Side-chain replacements in a three-helix minibinder against a Bacteroidota nucleotidyltransferase domain-containing protein

The target is a nucleotidyltransferase domain-containing protein from Bacteroidota, and the sequence used may be one domain of it. Enzymes of this broad class transfer nucleotide groups onto other molecules. All structures and binding effects described here are inferred by computation; none is an experimental observation.

Target sequence: MLHFNSRGLLVPNQNIKSSKEEFYEQFVQMISSEMRNDLFIKFKQYSEDLAKQTKIMNPLQWIDGSFTTKELHPNDIDLVTFIPYDIVDKLGNNLNPYKYPESIENYGLDGYIVRVYPQGHDSYGLYAGDRSYWMDHFTKTKISRRGKKFPKGFLEIGTETYQTKNEQF

The site centers on a target helical stretch from Y124 to D136, which offers nonpolar and aromatic surface (L126, A128, Y133, M135) beside charged residues (D130, R131, D136). Around it lie the strand residue R115, the loop residues N13 and Q14, and a polar edge at Y100, P101 and E102.

The binder is a 77-residue minibinder that meets this site with three helices and one loop. Each step below applies its replacements to the parent sequence, meaning the best design so far.

Starting binder sequence: MSLESERKVGRMVGKLLKAYRKLNKKFKHDPTFQDVHDASTGDEEVKKAMKEILELIAEVAEEEEEEEEEEEEEEEQ

Predicted starting complex, target first:
Amino acid sequence: MLHFNSRGLLVPNQNIKSSKEEFYEQFVQMISSEMRNDLFIKFKQYSEDLAKQTKIMNPLQWIDGSFTTKELHPNDIDLVTFIPYDIVDKLGNNLNPYKYPESIENYGLDGYIVRVYPQGHDSYGLYAGDRSYWMDHFTKTKISRRGKKFPKGFLEIGTETYQTKNEQF
Amino acid sequence: MSLESERKVGRMVGKLLKAYRKLNKKFKHDPTFQDVHDASTGDEEVKKAMKEILELIAEVAEEEEEEEEEEEEEEEQ
Repeated sequence: MLHFNSRGLLVPNQNIKSSKEEFYEQFVQMISSEMRNDLFIKFKQYSEDLAKQTKIMNPLQWIDGSFTTKELHPNDIDLVTFIPYDIVDKLGNNLNPYKYPESIENYGLDGYIVRVYPQGHDSYGLYAGDRSYWMDHFTKTKISRRGKKFPKGFLEIGTETYQTKNEQF
Repeated sequence: MSLESERKVGRMVGKLLKAYRKLNKKFKHDPTFQDVHDASTGDEEVKKAMKEILELIAEVAEEEEEEEEEEEEEEEQ
């Protein structure tokens, strides 16, 4: 169950684990508008095409933008998809249609790809830097007319890129 | 990494990316931290900033391990 503060922002102020079903339920069914239906269709097309190309059926995704608020007529979905580094490297420029600003022309979304390295890899710090950037960016609003940014949460769906120790068998 | 530490690192990366975009218009997409790393092999100022961020990431991970050990010891009392 998702929780919102009095400003219509997700809480708590972090990545909030959810499902694709809860995402549709809470942001398309519960807050119904033509704009929300249209944006969700674009999200599905983006995610389906990306899954086919990467062969990752349920990649970890972070979802933000005005869509993940109580706004009746949101402007955008900001979508970060986490993909294993070797798959990103193999696909190269074939991933460009999924990256802002080309993702707007191709899918109508502010899309981003984060290249993921497993813990212990020499390049893990590069992944940690990109992950940290999105954590900071997605946990605060844009600056208001009064010059303030407010803390907020954002949605996390999909499956972790590499299993944690607690999930290994 | 704690949320607080991750945001501190995130702010540093954000400042680097914002500065890099203003000075370099050749990217088709907004550059990532990894894009700047890959593009910066000859730019010593960028390499220094990247090194500082990577060192902070490592330092934060080390400090959090020490804090977890101290908390476990207090709980055992």

Step 1 tests E6H/V13W/H29Q/D38Q. The set leaves the binder's predicted hold on the target much looser than that of the parent sequence, which is retained. In the parent, E6 forms a salt bridge with target R131, V13 packs against G129 and Y133, H29 lies against N96 and K99, and D38 pairs with R115. The variant has no reliably modelled placement, so its new contacts cannot be read. Tryptophan is much larger than valine, and crowding at position 13 may contribute, but four changes arrive together.

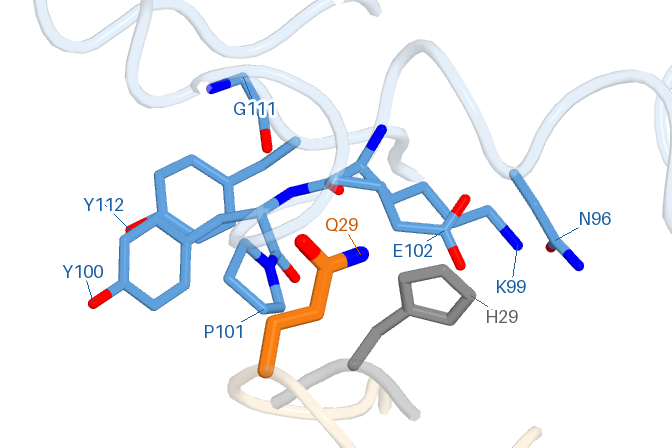
H29Q, with the old side chain in gray, the new one in orange and target residues including K99, Y100, P101 and E102 in blue; the variant is laid onto the earlier pose. Here and below, any dashes link polar atoms that lie close in one sampled model; only those that persist from model to model count as bonds in the text.

Step 2 tests D38Q/I57M. In this variant, the binder's predicted hold on the target is about unchanged, and the parent sequence stays. Q38 loses the salt bridge with target R115 and makes no lasting contact of its own. M57, on the third helix, keeps the packing of I57 against A128 and adds G129. One nonpolar side chain replaces another here, which probably helps preserve the contact.

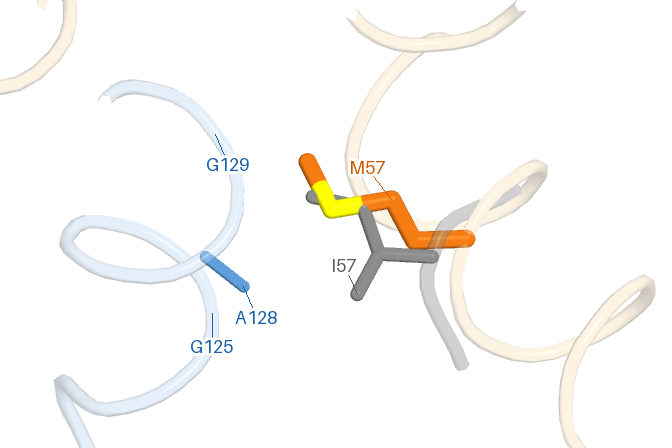
I57M beside target residues G125, A128 and G129.

Step 3 evaluates R7Q/G10S/L17Y/L54E. This binder is predicted to bind far more weakly than the parent sequence, which is kept. Before the change, the R7 side chain hydrogen-bonds to the backbone of target N13, G10 lies lightly against S132, Y133 and D136, L17 packs on Y133, and L54 covers G125 and L126. No dependable pose emerges for the variant, so the contacts do not show which of the four replacements matters.

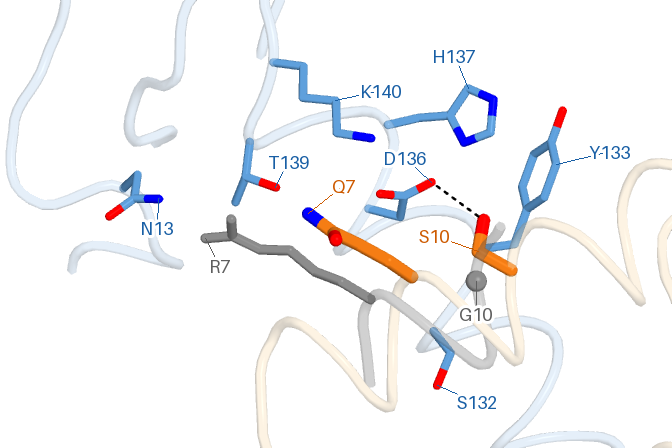
R7Q and G10S near target residues N13, S132, Y133, D136 and T139.

Step 4 tests F33E/Q34R, two neighbors on the second helix. The variant shows much poorer predicted binding, and the parent sequence remains. F33 packs on target L126 and G129, while Q34 hydrogen-bonds to R115 and D130 and packs on R115 and L126; the backbone of each also hydrogen-bonds to D130. The variant's pose is too uncertain to compare. R34 would bring a positive charge toward the positively charged R115, a likely source of repulsion, though F33E changes at the same time.

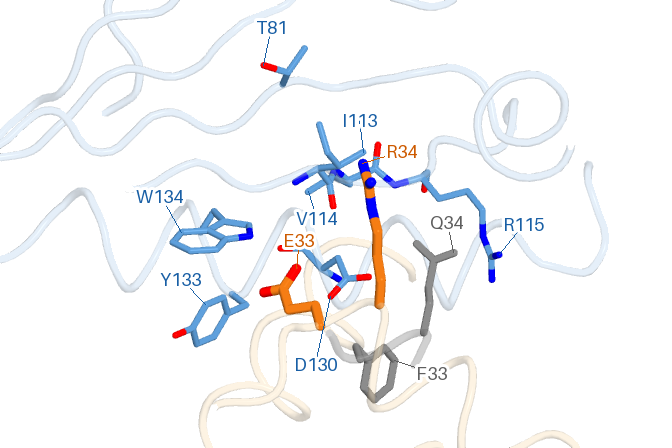
Q34R and F33E near target residues R115, D130 and Y133, with the variant laid onto the earlier pose.

Step 5 tests G10R/R11K on the first helix. Comment attached to this pair: it seems to hurt predicted binding badly, so the parent sequence stands. G10 sits close to target S132, Y133 and D136 with little contact, and R11 only grazes D136 and K140. The variant again lacks a trustworthy placement. R11K keeps the positive charge, whereas G10R puts a long side chain where there was none, so crowding at position 10 is a reasonable inference.

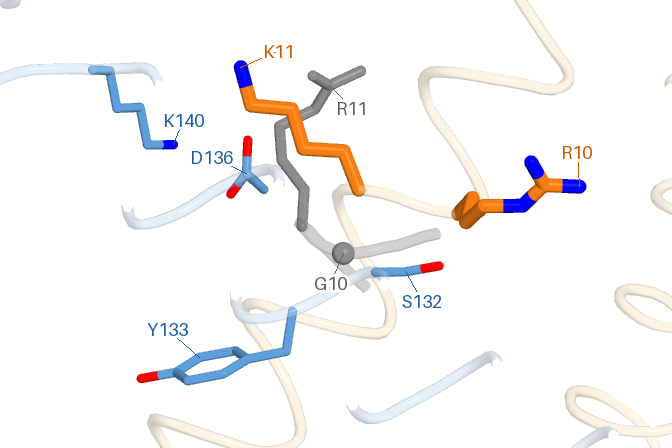
G10R and R11K near target residues S132, Y133, D136 and K140, with the variant laid onto the earlier pose.

Step 6 tests D30T/L54K. Scoring this pair suggests about the same binding to the target, and the parent sequence is not replaced. In the loop, D30 gives up its packing on target Y100, and T30 makes only slight contact with Y133. On the third helix, K54 loses G125 but still packs on L126. The long carbon chain of lysine may let it keep that nonpolar contact despite its charge. Nearby, H29 gains packing on P101.

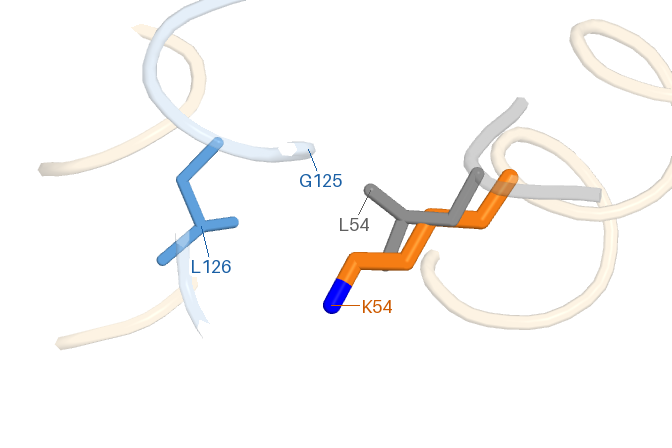
L54K beside target residues G125 and L126.

Step 7 tests G10L/T32S/F33N/I57V. The set leaves the predicted hold of the binder on the target much looser than before, and the parent sequence is unchanged. Three of these positions touch the target's central helical region: G10 near S132 and Y133, F33 on L126 and G129, and I57 on A128. T32 only brushes I113 and D130. The variant's own contacts cannot be read with confidence. Asparagine lacks the large aromatic ring of F33, which may contribute, but the set does not isolate it.

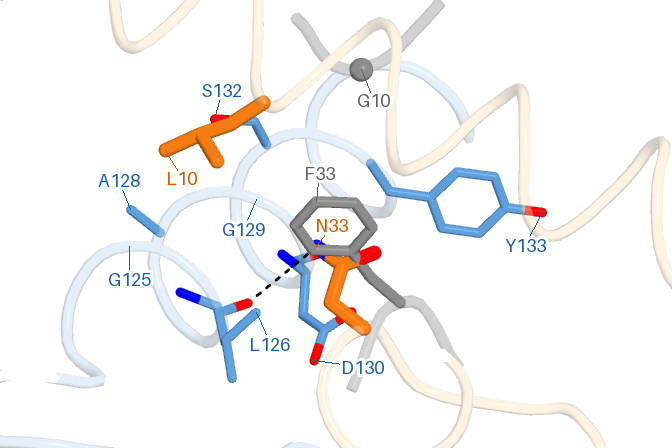
F33N and G10L near target residues L126, G129, D130, S132 and Y133.

Step 8 tests R7L/K28G. In this variant, the binder's hold on the target is predicted to be weaker, and the parent sequence is kept. L7 loses the hydrogen bond to the backbone of target N13, keeps packing on D136 and adds M135. K28 touches P101 and E102 only lightly, and G28 retains just a trace of P101. Removing a positive charge near the acidic E102 may contribute. E6 also gains packing on R131.

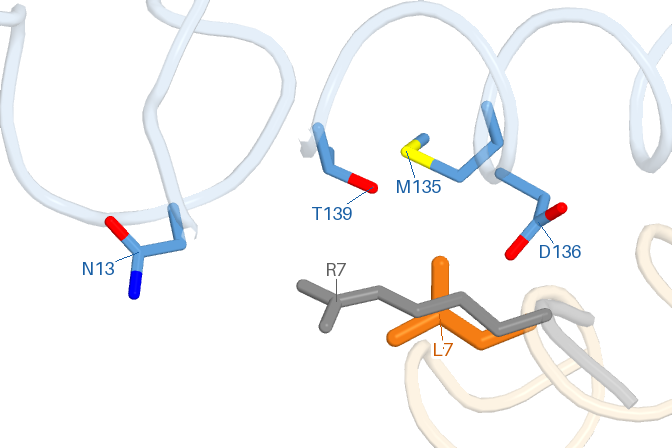
R7L near target residues N13, M135, D136 and T139.

Step 9 evaluates E6Q/L17K. This binder is predicted to bind more strongly than the parent sequence, and both replacements are carried forward. Q6 loses the salt bridge with target R131 but still packs on S132 and M135, and K17 still packs on Y133. Elsewhere, D38 loses its salt bridge with R115, while H29 gains a hydrogen bond to E102 and D30 gains a backbone-to-backbone hydrogen bond with Y100 and packing on Y112. The new loop contacts may offset the lost charge pairs, but the two replacements cannot be credited separately.

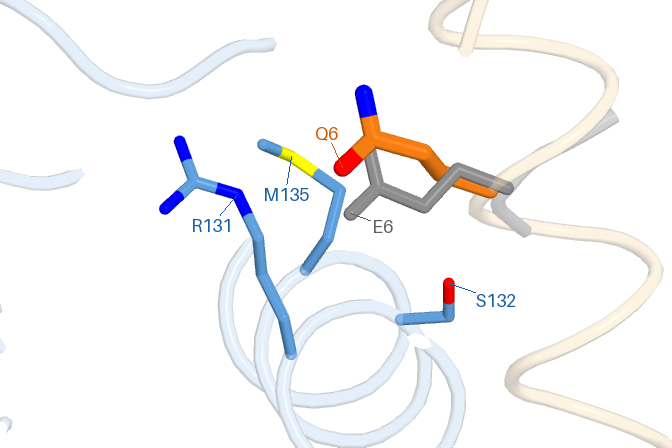
E6Q beside target residues R131, S132 and M135.

Step 10 tests T32S/Q34H/S40G/A61V on that new parent. The variant shows better predicted binding, and all four replacements are carried forward. H34 keeps the hydrogen bond to target R115 and the packing on R115, Y117 and L126, and adds hydrogen bonds to Y117 and, through its backbone, to D130. V61 packs on Y124, which A61 does not reach; its larger nonpolar side chain plausibly helps. S32 touches only D130, and position 40 has no lasting contact before or after. D38 regains its salt bridge with R115 and E65 gains a hydrogen bond to Q119, while R7 loses packing on D136 and H29 loses its contacts with N96 and E102. The gain belongs to the set, not to any one member.

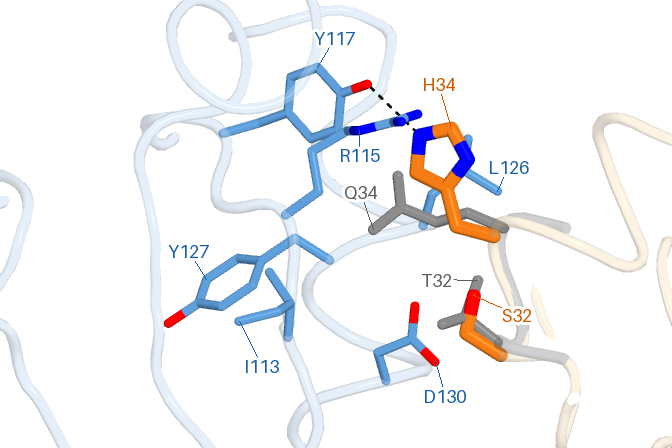
Q34H and T32S near target residues I113, R115, Y117, L126 and D130.

Step 11 tests F33P/I57V/E69D/E73A. Comment attached to this set: it seems to hurt predicted binding severely, so the parent sequence is retained. P33 still packs on target L126 and touches D130, but loses G129 and the backbone hydrogen bond to D130. Next to it, H34 loses its packing on Y117 and L126 and its own backbone hydrogen bond to D130. V57 keeps A128 but not G125, and positions 69 and 73 make no lasting contact in either design. The loss of the aromatic ring at 33 probably contributes, as it may have with asparagine.

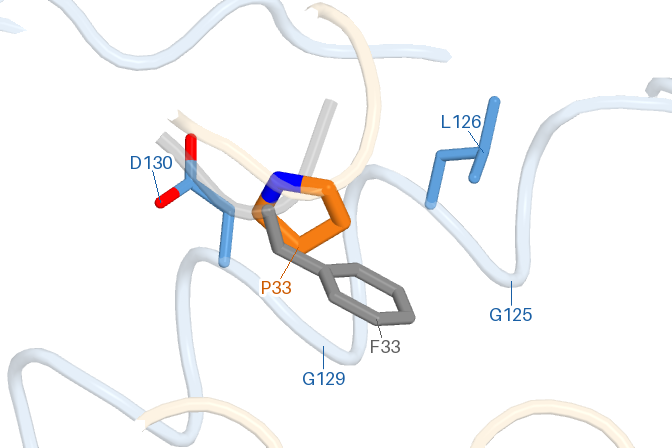
F33P near target residues G125, L126, G129 and D130.

Step 12 tests R7L/H29K. Scoring this pair suggests about the same binding to the target, and the parent sequence stays. R7 now hydrogen-bonds to the backbone of target N13 and to T139; L7 gives up both and packs on M135 and D136 instead. That nonpolar contact with M135 may compensate. H29 only grazes Y100, P101 and E102, and K29 keeps a slight touch on Y100.

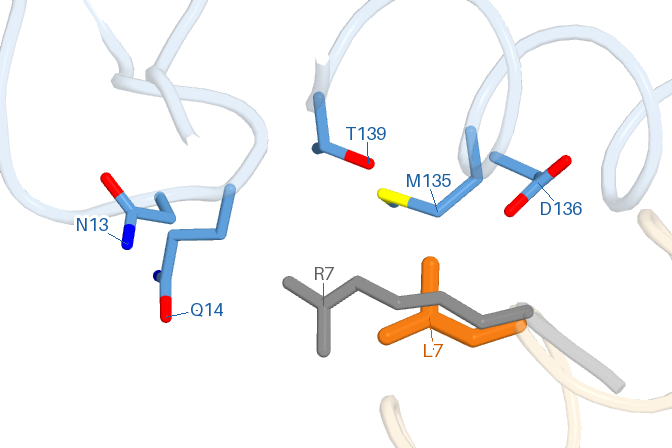
R7L near target residues N13, Q14, M135, D136 and T139.

Step 13 tests A19L/D30G. The pair leaves the predicted hold on the target much looser than that of the parent sequence, which is kept. Position 19 has no lasting target contact with either residue. D30 lightly touches target Y100 and Y112, and G30 touches nothing. Losing such small contacts does not explain so large a drop, and the pair does not show which replacement is responsible.

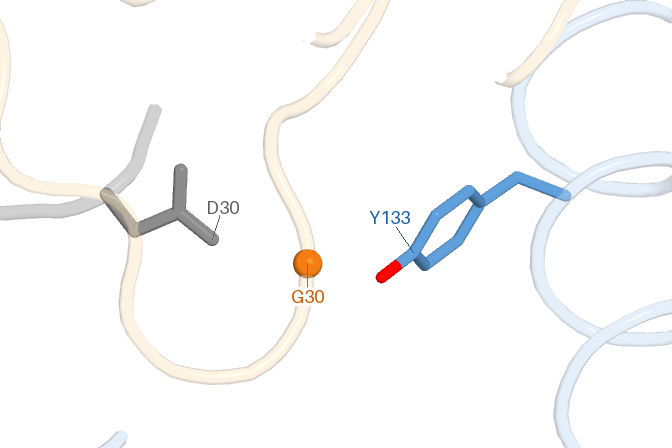
D30G near target residue Y133, with the old binder laid onto the new pose.

Step 14 tests G10D/H29Y. In this variant, the binder's hold on the target is predicted to be far weaker, and the parent sequence remains. G10 lies close to target S132, Y133 and D136, and H29 skims Y100, P101 and E102; the variant gives no pose firm enough to compare. Serine, arginine, leucine and now aspartate at position 10 have all appeared in much weaker sets, which fits a lack of room for a side chain, although none was tested alone.

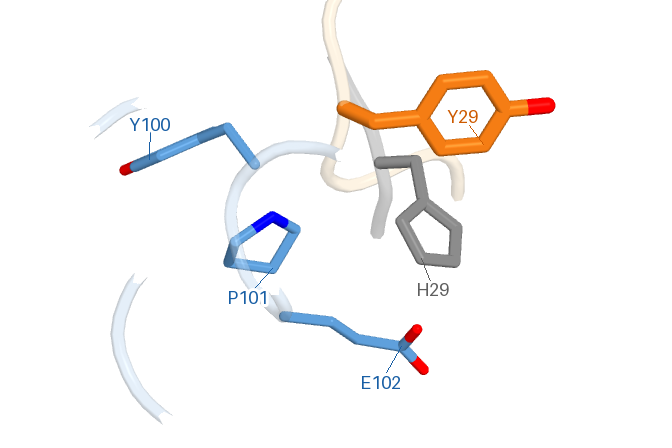
H29Y near target residues Y100, P101 and E102, with the variant laid onto the earlier pose.

Step 15 evaluates L23E/H37Y. This binder is predicted to bind about as strongly as the parent sequence, which is not replaced. Position 23 makes no lasting target contact with either residue. Y37 packs on target L126 just as H37 does, and an aromatic ring at both ends of the swap may be why the contact survives.

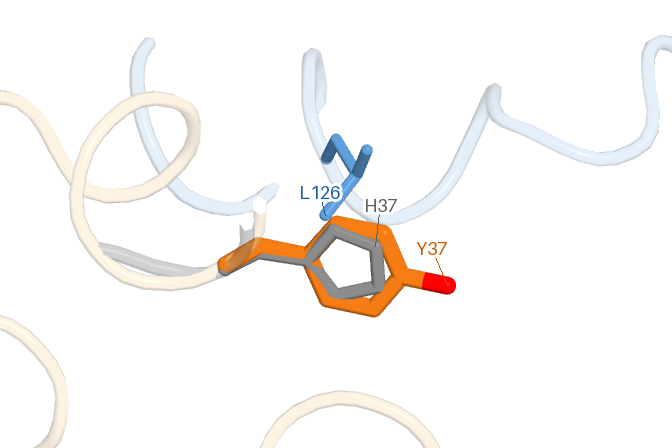
H37Y beside target residue L126.

The best design overall is therefore the one from step 10, which carries E6Q/L17K/T32S/Q34H/S40G/A61V relative to the start. It is predicted to bind far more strongly than the starting binder, with a confidently modelled interface.

Final binder sequence: MSLESQRKVGRMVGKLKKAYRKLNKKFKHDPSFHDVHDAGTGDEEVKKAMKEILELIAEVVEEEEEEEEEEEEEEEQ

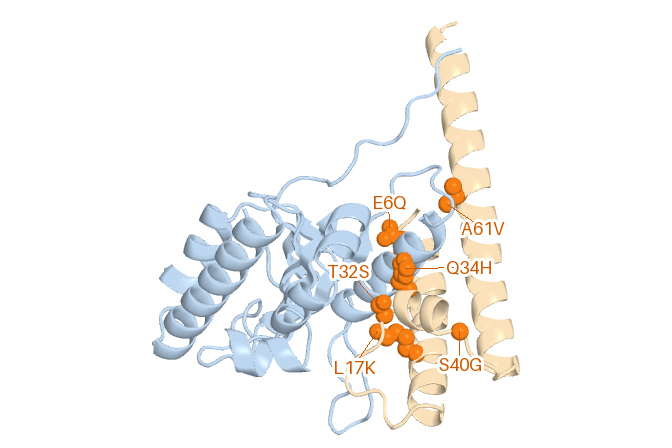
The whole final complex, with the target in pale blue, the binder in pale orange and the side chains that differ from the start as orange spheres.

Taken together, the predictions favor a binder that covers the target's L126 to Y133 stretch with nonpolar and aromatic side chains while answering the charged residues at its edges. Position 33 appears to need phenylalanine: glutamate, asparagine and proline all fall in much weaker sets, though always with other changes. Position 10 is best left as glycine. At 34, histidine belongs to an improved set, while arginine, facing target R115, belongs to a much weaker one. Valine at 61 is a promising nonpolar contact for Y124, and methionine is tolerated at 57; valine at 57 remains unclear because F33 changed both times. Position 54 accepts lysine beside L126, while glutamate appears only in a much weaker set. Position 37 accepts either histidine or tyrosine. Salt bridges look less essential than they might seem, since the one from E6 to R131 is lost in an improved design and D38Q is tolerated alongside I57M. Leucine at 7 gives mixed results, depending on its companions and parent. In the loop, threonine at 30 is tolerated, but glycine there is best avoided until it is tested alone.